# A minibinder against an RTX toxin-activating lysine-acyltransferase

The target is an RTX toxin-activating lysine-acyltransferase from Hyphomicrobiales.

Target sequence: MQNTDQVHSGGHGNVQPSKDAGQARINAIGHAVWLMSRSPLHKHLMITDIEWLVTPPIMLGQFHLWERAGNPFGFASWALLGEEAEDRIVTKGIRRLMPTDWKSGDQLWLIDFICPFGGQEGLIEELKTQVLSARRFKMLQAAPGGRKAVVEW

Starting binder: RRTRIDETDDGILLTISDEEGNRLLRVYYSLYDDDDDDDDDDDALARRRGRAFIRDVLRYYNSGRTFFFIVI

Co-folded model of the target and the binder:
Amino acid sequence: MQNTDQVHSGGHGNVQPSKDAGQARINAIGHAVWLMSRSPLHKHLMITDIEWLVTPPIMLGQFHLWERAGNPFGFASWALLGEEAEDRIVTKGIRRLMPTDWKSGDQLWLIDFICPFGGQEGLIEELKTQVLSARRFKMLQAAPGGRKAVVEW
Amino acid sequence: RRTRIDETDDGILLTISDEEGNRLLRVYYSLYDDDDDDDDDDDALARRRGRAFIRDVLRYYNSGRTFFFIVI
């Protein structure tokens, strides 16, 4: 709710916006990681994967977290890829994404979507129509034989 | 709705559009392998698997179910 350009940033309170923002980011990371732990697709990832997969989109605000009564139930993250980053992940896989790639161009890619409790059809529709404002986006889909398919919505 | 499946030497493309021609979904399955494949069995097998995958995607889409898993 609070804007960062507050006129009431006086010297009386010891409110430090960078510390409040840091808490909010850590909270969001915690919710995302908790959802990952509930996901058969994500629970085997390493702590080192947080640095390239989870932290960058949260710091950039390129994520959406679904909560119900304080309990997270969905998380989505997207990147704005430049040509080189796009080519690299299409040919070599999503794990070739680097922290600096997340806002490197203008190609909208859904990178991660964590929905361990079902209802993914509804969350994808909300993501498309409300969160991403009906922008077209791409994603990588697992396919047989270790191959990948590019899906565009 | 309109469904089109196009096969080329390089892959299989599924396109689903509304009656006005607006794209609703596009799925491209590449027959090109990853770098560390130990040579594919053959192109015919890979293409047969790709067709089955595309049929599964279409079946899920027609039933209103989500078919995608993001690979990390």

All structures and outcomes here are computed predictions, with no experiment to confirm them.

## The third strand and the C-terminal tail

The first variant is R26Y. Binder R26, in the third strand, lies against target E152, and their backbones are hydrogen bonded. With R26Y introduced, predicted affinity falls sharply, and the starting design remains the running best. No reliable bound arrangement emerges, so the cause is uncertain, though arginine plausibly suits an acidic neighbor better than tyrosine does.

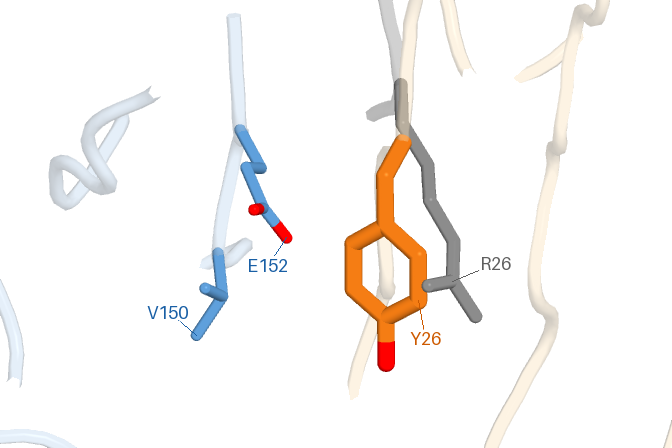
R26Y near target V150 and E152, with the old side chain in gray, the new one in orange and target residues in blue. These views use one predicted model apiece and draw its polar contacts as dashes; some don't hold up in repeat predictions, and the text doesn't count them.

Next come R23L and F68L together. Binder R23, in a loop, forms a salt bridge with target E152 and a backbone hydrogen bond to R136. F68, in the binder's tail, nestles among target F113, I124, M139 and W153. Put simply, the pair is expected to leave the binder sticking much as before, and it is not kept. L23 rests on R136 and E152, while L68 retains I124 and M139. Neither the salt bridge nor the aromatic ring appears essential.

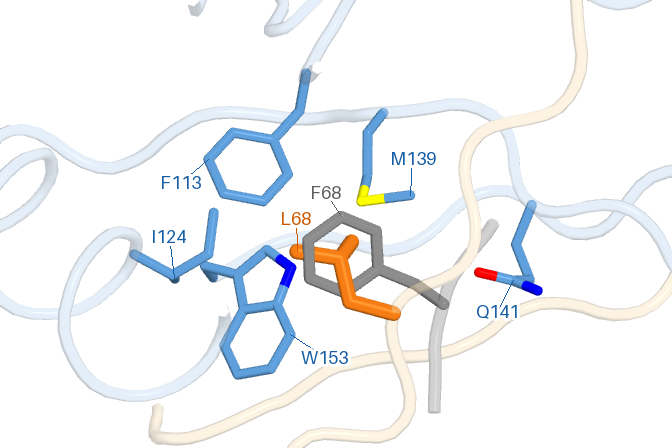
F68L among target F113, I124, M139, Q141 and W153.

L25A shortens a third-strand residue that leans on target W153. The result is probably a much worse binder, and leucine stays. The complex cannot be modelled with confidence. A methyl group may be too small to cover the tryptophan or to support the binder's own fold.

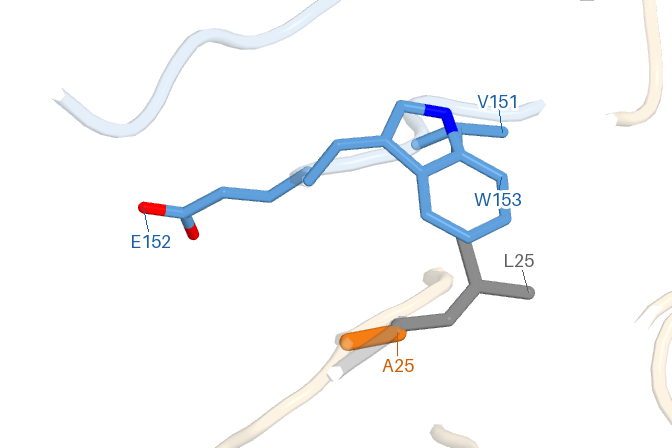
L25A beside target V151, E152 and W153.

## The tail and the loop at binder position 23

F69N alters a tail residue that touches target L41 and hydrogen bonds through its backbone to Q141. Following F69N, the binder is predicted to bind more strongly, and this becomes the running best. N69 gives up L41, keeps the Q141 bond and adds a backbone-to-backbone bond with target A142. Binder V71 gains target L140 and Q141, while binder I72 leaves W52 and I94. Removing the ring seems to let the tail settle along the target's strand.

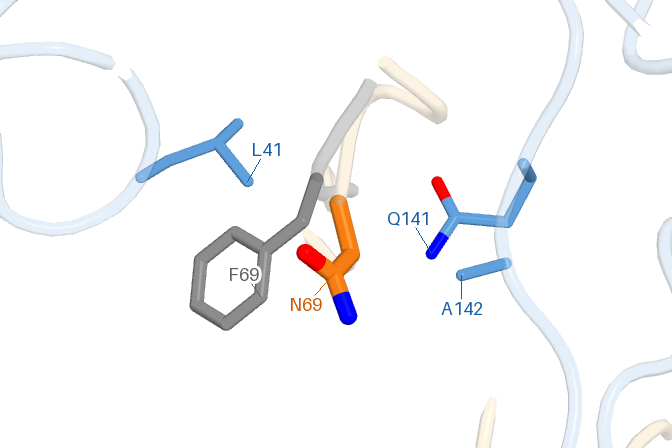
F69N with target L41, Q141 and A142.

R23S removes the binder arginine that pairs with target E152 but also sits near the like-charged R136. For this variant, binding probably persists unchanged, and it is set aside. S23 keeps the backbone bond to R136 and adds another hydrogen bond to it. Losing both an attraction and a repulsion may roughly cancel out.

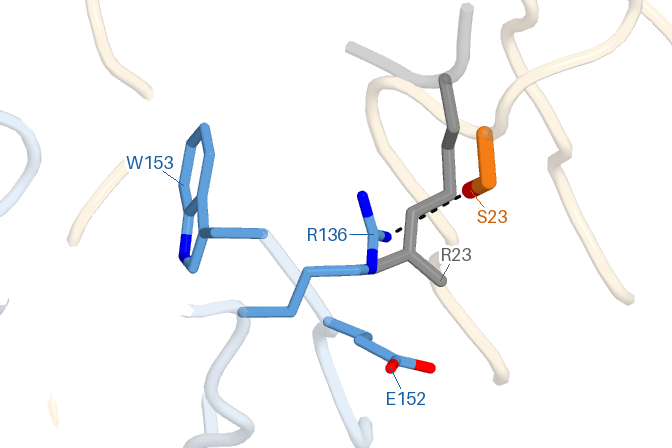
R23S near target R136, E152 and W153.

F67V changes a tail residue that, in the running best, rests on target Q141. With valine introduced, computed affinity falls, so phenylalanine is retained. V67 only grazes Q141, suggesting that the short, branched side chain lacks the necessary reach.

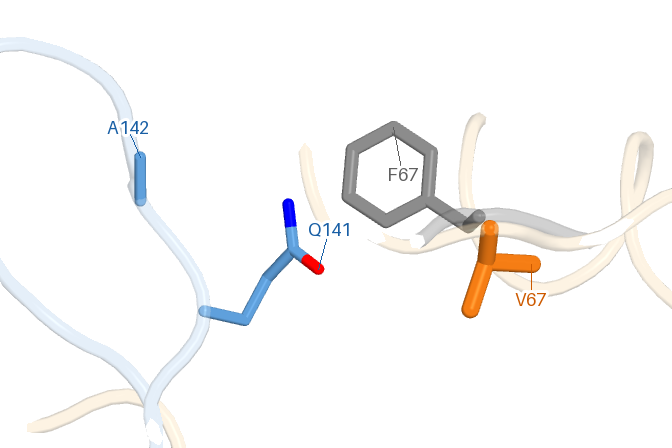
F67V beside target Q141 and A142.

V71A trims a tail residue in contact with target L140, Q141, A142 and K148. In the model, V71A makes the binder stick more tightly, and it joins F69N in the running best. A71 still touches L140 and A142 and now forms a backbone-to-backbone bond with L140. Binder F67 also gains a backbone bond to target Q141. The smaller side chain probably lets the main chains approach each other.

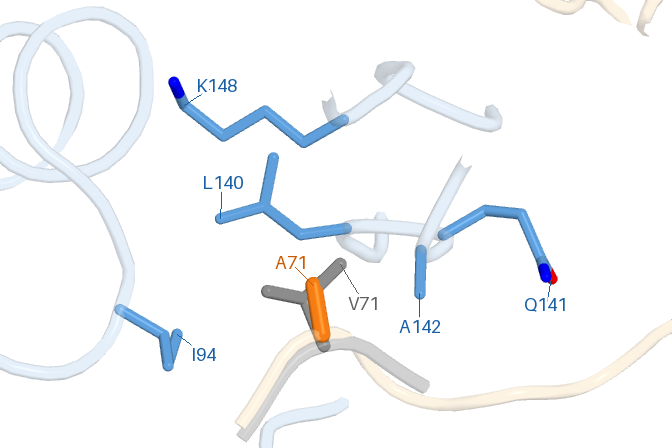
V71A with target I94, L140, Q141, A142 and K148.

I70Q puts an amide in place of the tail isoleucine lying on target F113. This is probably a worse binder, and the mutation is dropped. Q70 touches target L41 and F113 and hydrogen bonds to the F113 backbone, but binder A71 loses its bond to L140, and binder F67 leaves V151 and W153. The new polar contact apparently does not repay the disturbance to the tail.

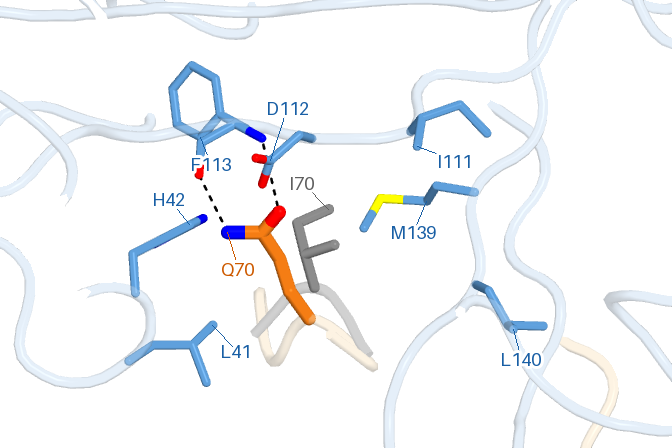
I70Q amid target L41, H42, I111, D112, F113, M139 and L140.

## Along the third strand and its flanking loops

Y29Q replaces a third-strand tyrosine that lies across target A143 and R147. Following this mutation, the binder is expected to bind far more weakly, and Y29 stays. Q29 touches target A149 instead, and binder F68 loses W153. Glutamine probably cannot reproduce the broad, flat surface that tyrosine offers the arginine.

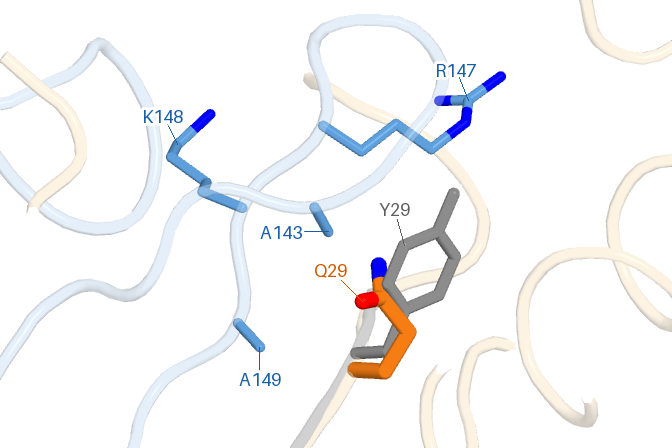
Y29Q near target A143, R147, K148 and A149.

R23M and Y28D arrive together. Binder R23 engages target R136 and E152, while Y28 pairs through its backbone with target V150. For this variant, binding probably holds at about the same level, and neither mutation is carried forward. M23 touches both of the arginine's partners, and D28 preserves the V150 bond. A contact made through the main chain can evidently survive a very different side chain.

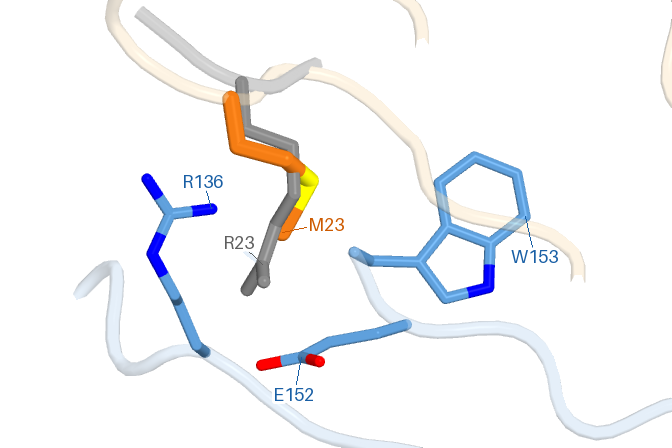
R23M beside target R136, E152 and W153.

The next variant combines V27L with F68A. Binder V27 sits on target V151, and F68 fills the patch formed by target F113, I124, M139 and W153. With both introduced, predicted affinity drops steeply, and the pair is discarded. L27 reaches target A149 as well as V151, but A68 only skims I124, M139 and Q141, and binder F67 loses its bond to Q141. An emptied hydrophobic patch is a likely cause, although V27L may contribute.

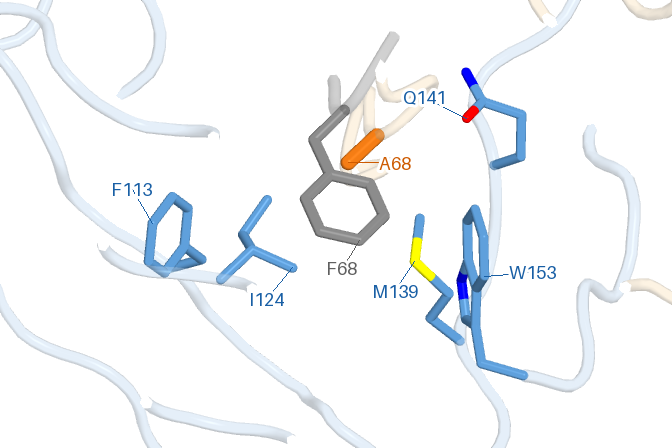
F68A among target F113, I124, M139, Q141 and W153.

Y29R and L31F change the binder's tyrosine on target A143 and R147 and a loop leucine whose backbone bonds to R147. Together they are predicted to make the binder stick far less tightly, leaving the running best as it is. No trustworthy complex is obtained. A new positive charge beside R147 could be unfavorable, but the two effects cannot be separated.

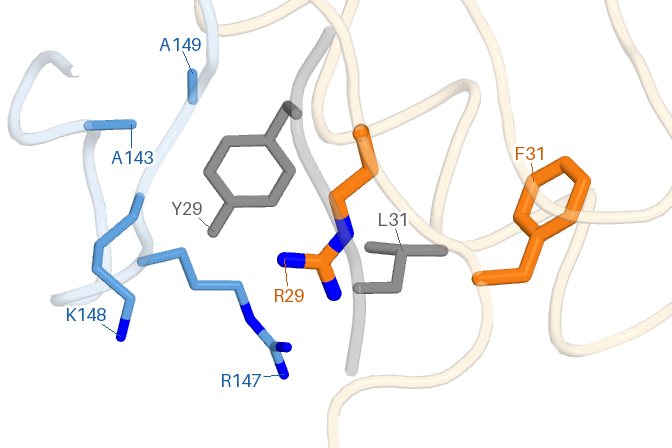
Y29R and L31F near target A143, R147, K148 and A149.

S30D and D33Q alter residues at the margin of the interface. Binder S30, in the third strand, brushes target R147 and K148, and D33, in the following loop, brushes these and T91. This is probably a better binder, and both mutations enter the running best. D30 makes no lasting target contact, whereas Q33 lies against R147 and K148 and hydrogen bonds to the K148 backbone. Binder R49 comes to rest on R147, while binder L31 loses its bond there and Y29 leaves A143. Glutamine's longer reach may explain the gain, but neither mutation is tested alone.

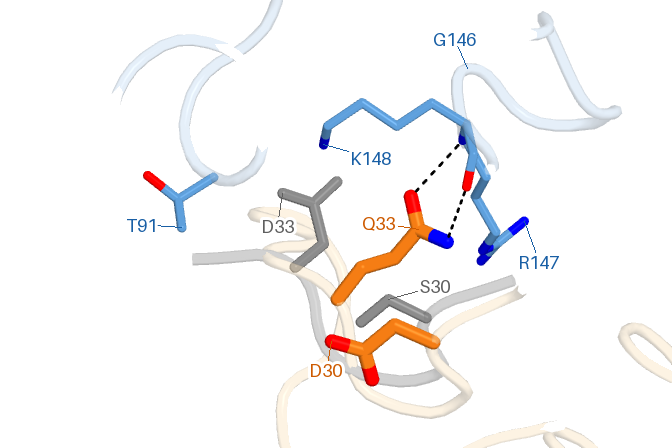
D33Q and S30D with target T91, G146, R147 and K148.

## The tail and the surroundings of target R147

I70Q is now tried on the updated running best, where binder I70 touches target D112 and M139. Following the mutation, modelled binding is much weaker, so isoleucine remains. Q70 again contacts L41 and F113 and bonds to the F113 backbone, giving up the isoleucine's partners. Finding this result in a second background supports a preference for a nonpolar side chain here.

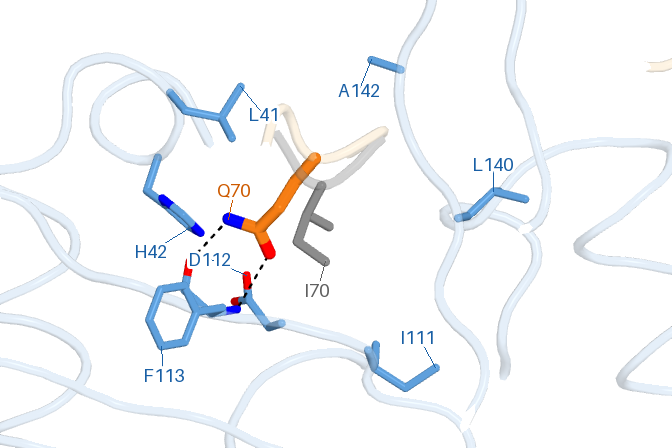
I70Q with target L41, H42, I111, D112, F113, L140 and A142.

F68I replaces the binder ring that now contacts target L110, F113, I124, M139 and W153. For this variant, binding probably stays about the same, and it is not adopted. I68 retains I124, M139 and W153, and binder F67 also reaches W153. As with leucine earlier, a large aliphatic side chain seems to fill enough of the patch.

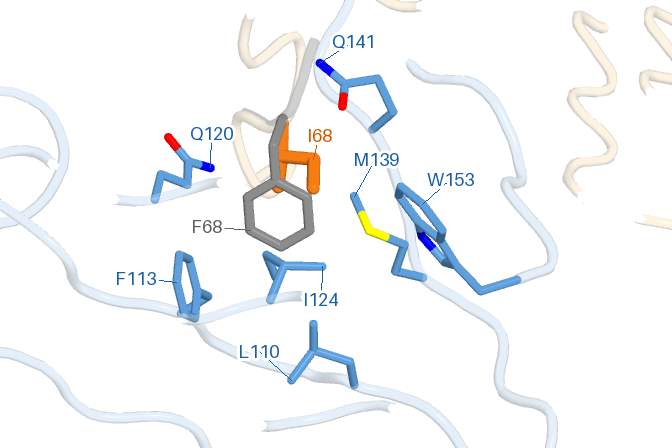
F68I among target L110, F113, Q120, I124, M139, Q141 and W153.

T66N changes a tail residue that touches target E121 and W153 and bonds through its backbone to E121. With T66N introduced, computed affinity holds steady, and the running best keeps threonine. N66 moves onto target I124, while binder I70 and I72 pick up target L110 and L41, respectively. These contacts may offset the lost bond.

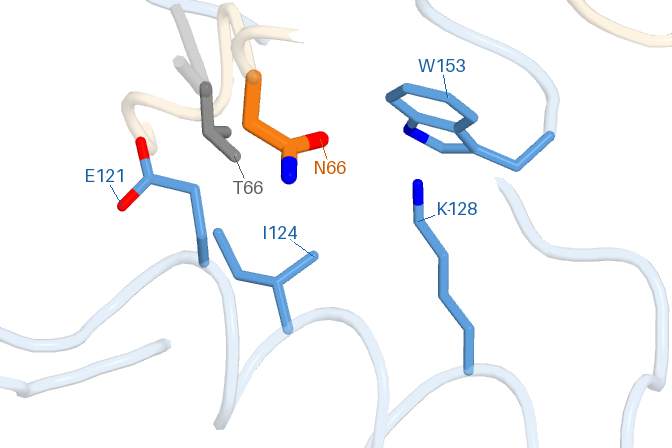
T66N near target E121, I124, K128 and W153.

R23K and Y29F are both conservative mutations, at the binder arginine engaging target R136 and E152 and the tyrosine lying on target R147. The pair is expected to make the binder stick less tightly and is not kept. K23 retains only the backbone bond to R136, while F29 touches A143 and R147. Earlier tolerance at position 23 casts suspicion on the missing tyrosine hydroxyl, but the contacts do not establish this.

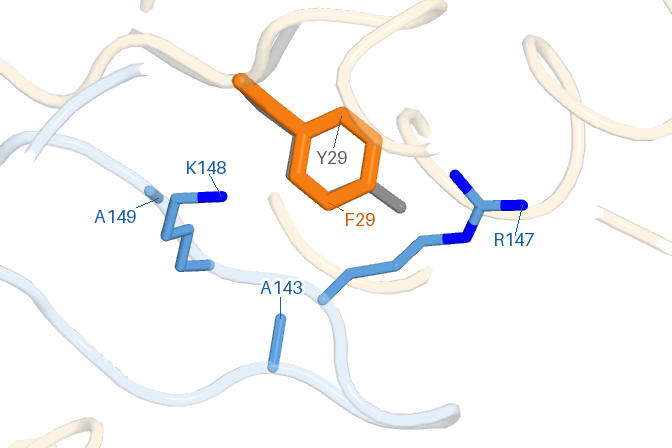
Y29F beside target A143, R147, K148 and A149.

R49Q neutralizes an arginine in the binder's helix that presses against the like-charged target R147. This is probably a neutral change, and R49 stays. Q49 hardly reaches R147, so relief from repulsion may be balanced by lost packing.

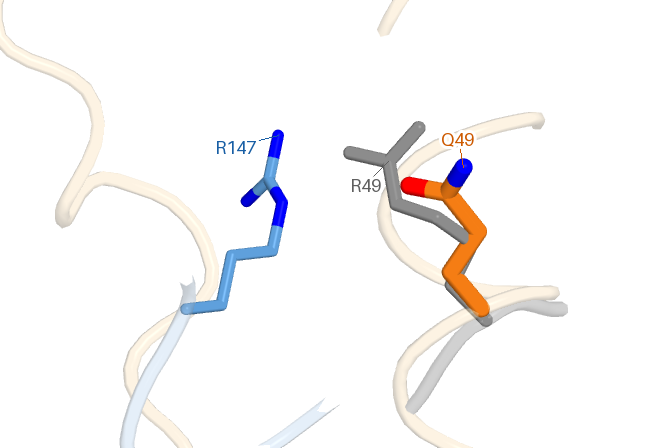
R49Q next to target R147.

Y29F is then combined with I70Q, altering the binder's contact with target R147 and its tail contacts with D112 and M139. Following these mutations, the binder is predicted to bind far more weakly, and both are dropped. F29 touches A143 and R147, and Q70 again turns to L41 and F113. Binder R49 leaves R147, and binder F67 no longer rests on Q141. I70Q alone causes a large predicted loss in this background, so the result says little about Y29F.

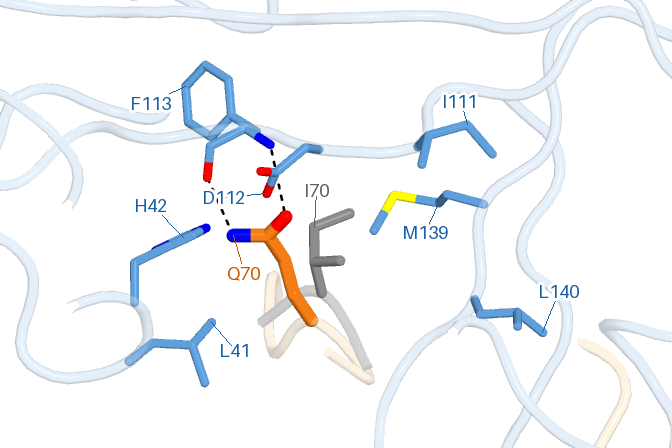
I70Q amid target L41, H42, I111, D112, F113, M139 and L140.

## The interface as a whole

The best design overall carries S30D, D33Q, F69N and V71A. Its predicted binding is far better than that of the starting design, and its interface is modelled with confidence.

Final binder: RRTRIDETDDGILLTISDEEGNRLLRVYYDLYQDDDDDDDDDDALARRRGRAFIRDVLRYYNSGRTFFNIAI

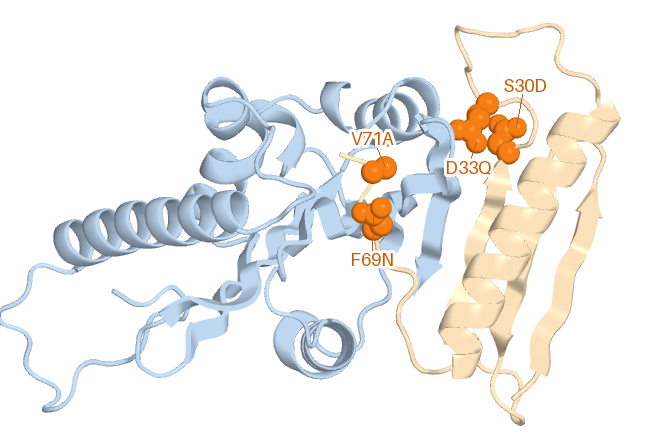
The final complex, with the target in pale blue, the binder in pale orange and side chains that differ from the start as orange spheres.

The predictions favor a binder that pairs backbones with two stretches of the target: positions 26 and 28 with target E152 and V150, and positions 69 and 71 with target L140 to A142. In the tail, they favor asparagine over phenylalanine at 69 and alanine over valine at 71, apparently to allow that close approach.

Around these hydrogen bonds, the models prefer substantial nonpolar side chains: leucine at binder position 25 against target W153, phenylalanine at 67 against Q141, a large hydrophobic residue at 68 against I124 and M139, and isoleucine at 70. They also favor arginine at 26 beside target E152, tyrosine at 29 on R147, and the combination of D30 with a Q33 that reaches K148. Binder positions 23, 28, 49 and 66 appear more tolerant.

The changes to avoid, by these predictions, are shrinking binder position 25 or 67, placing tyrosine at 26, and putting glutamine at 29 or 70. Alanine at 68 and other replacements for Y29 are also suspect, though they appear only alongside other mutations.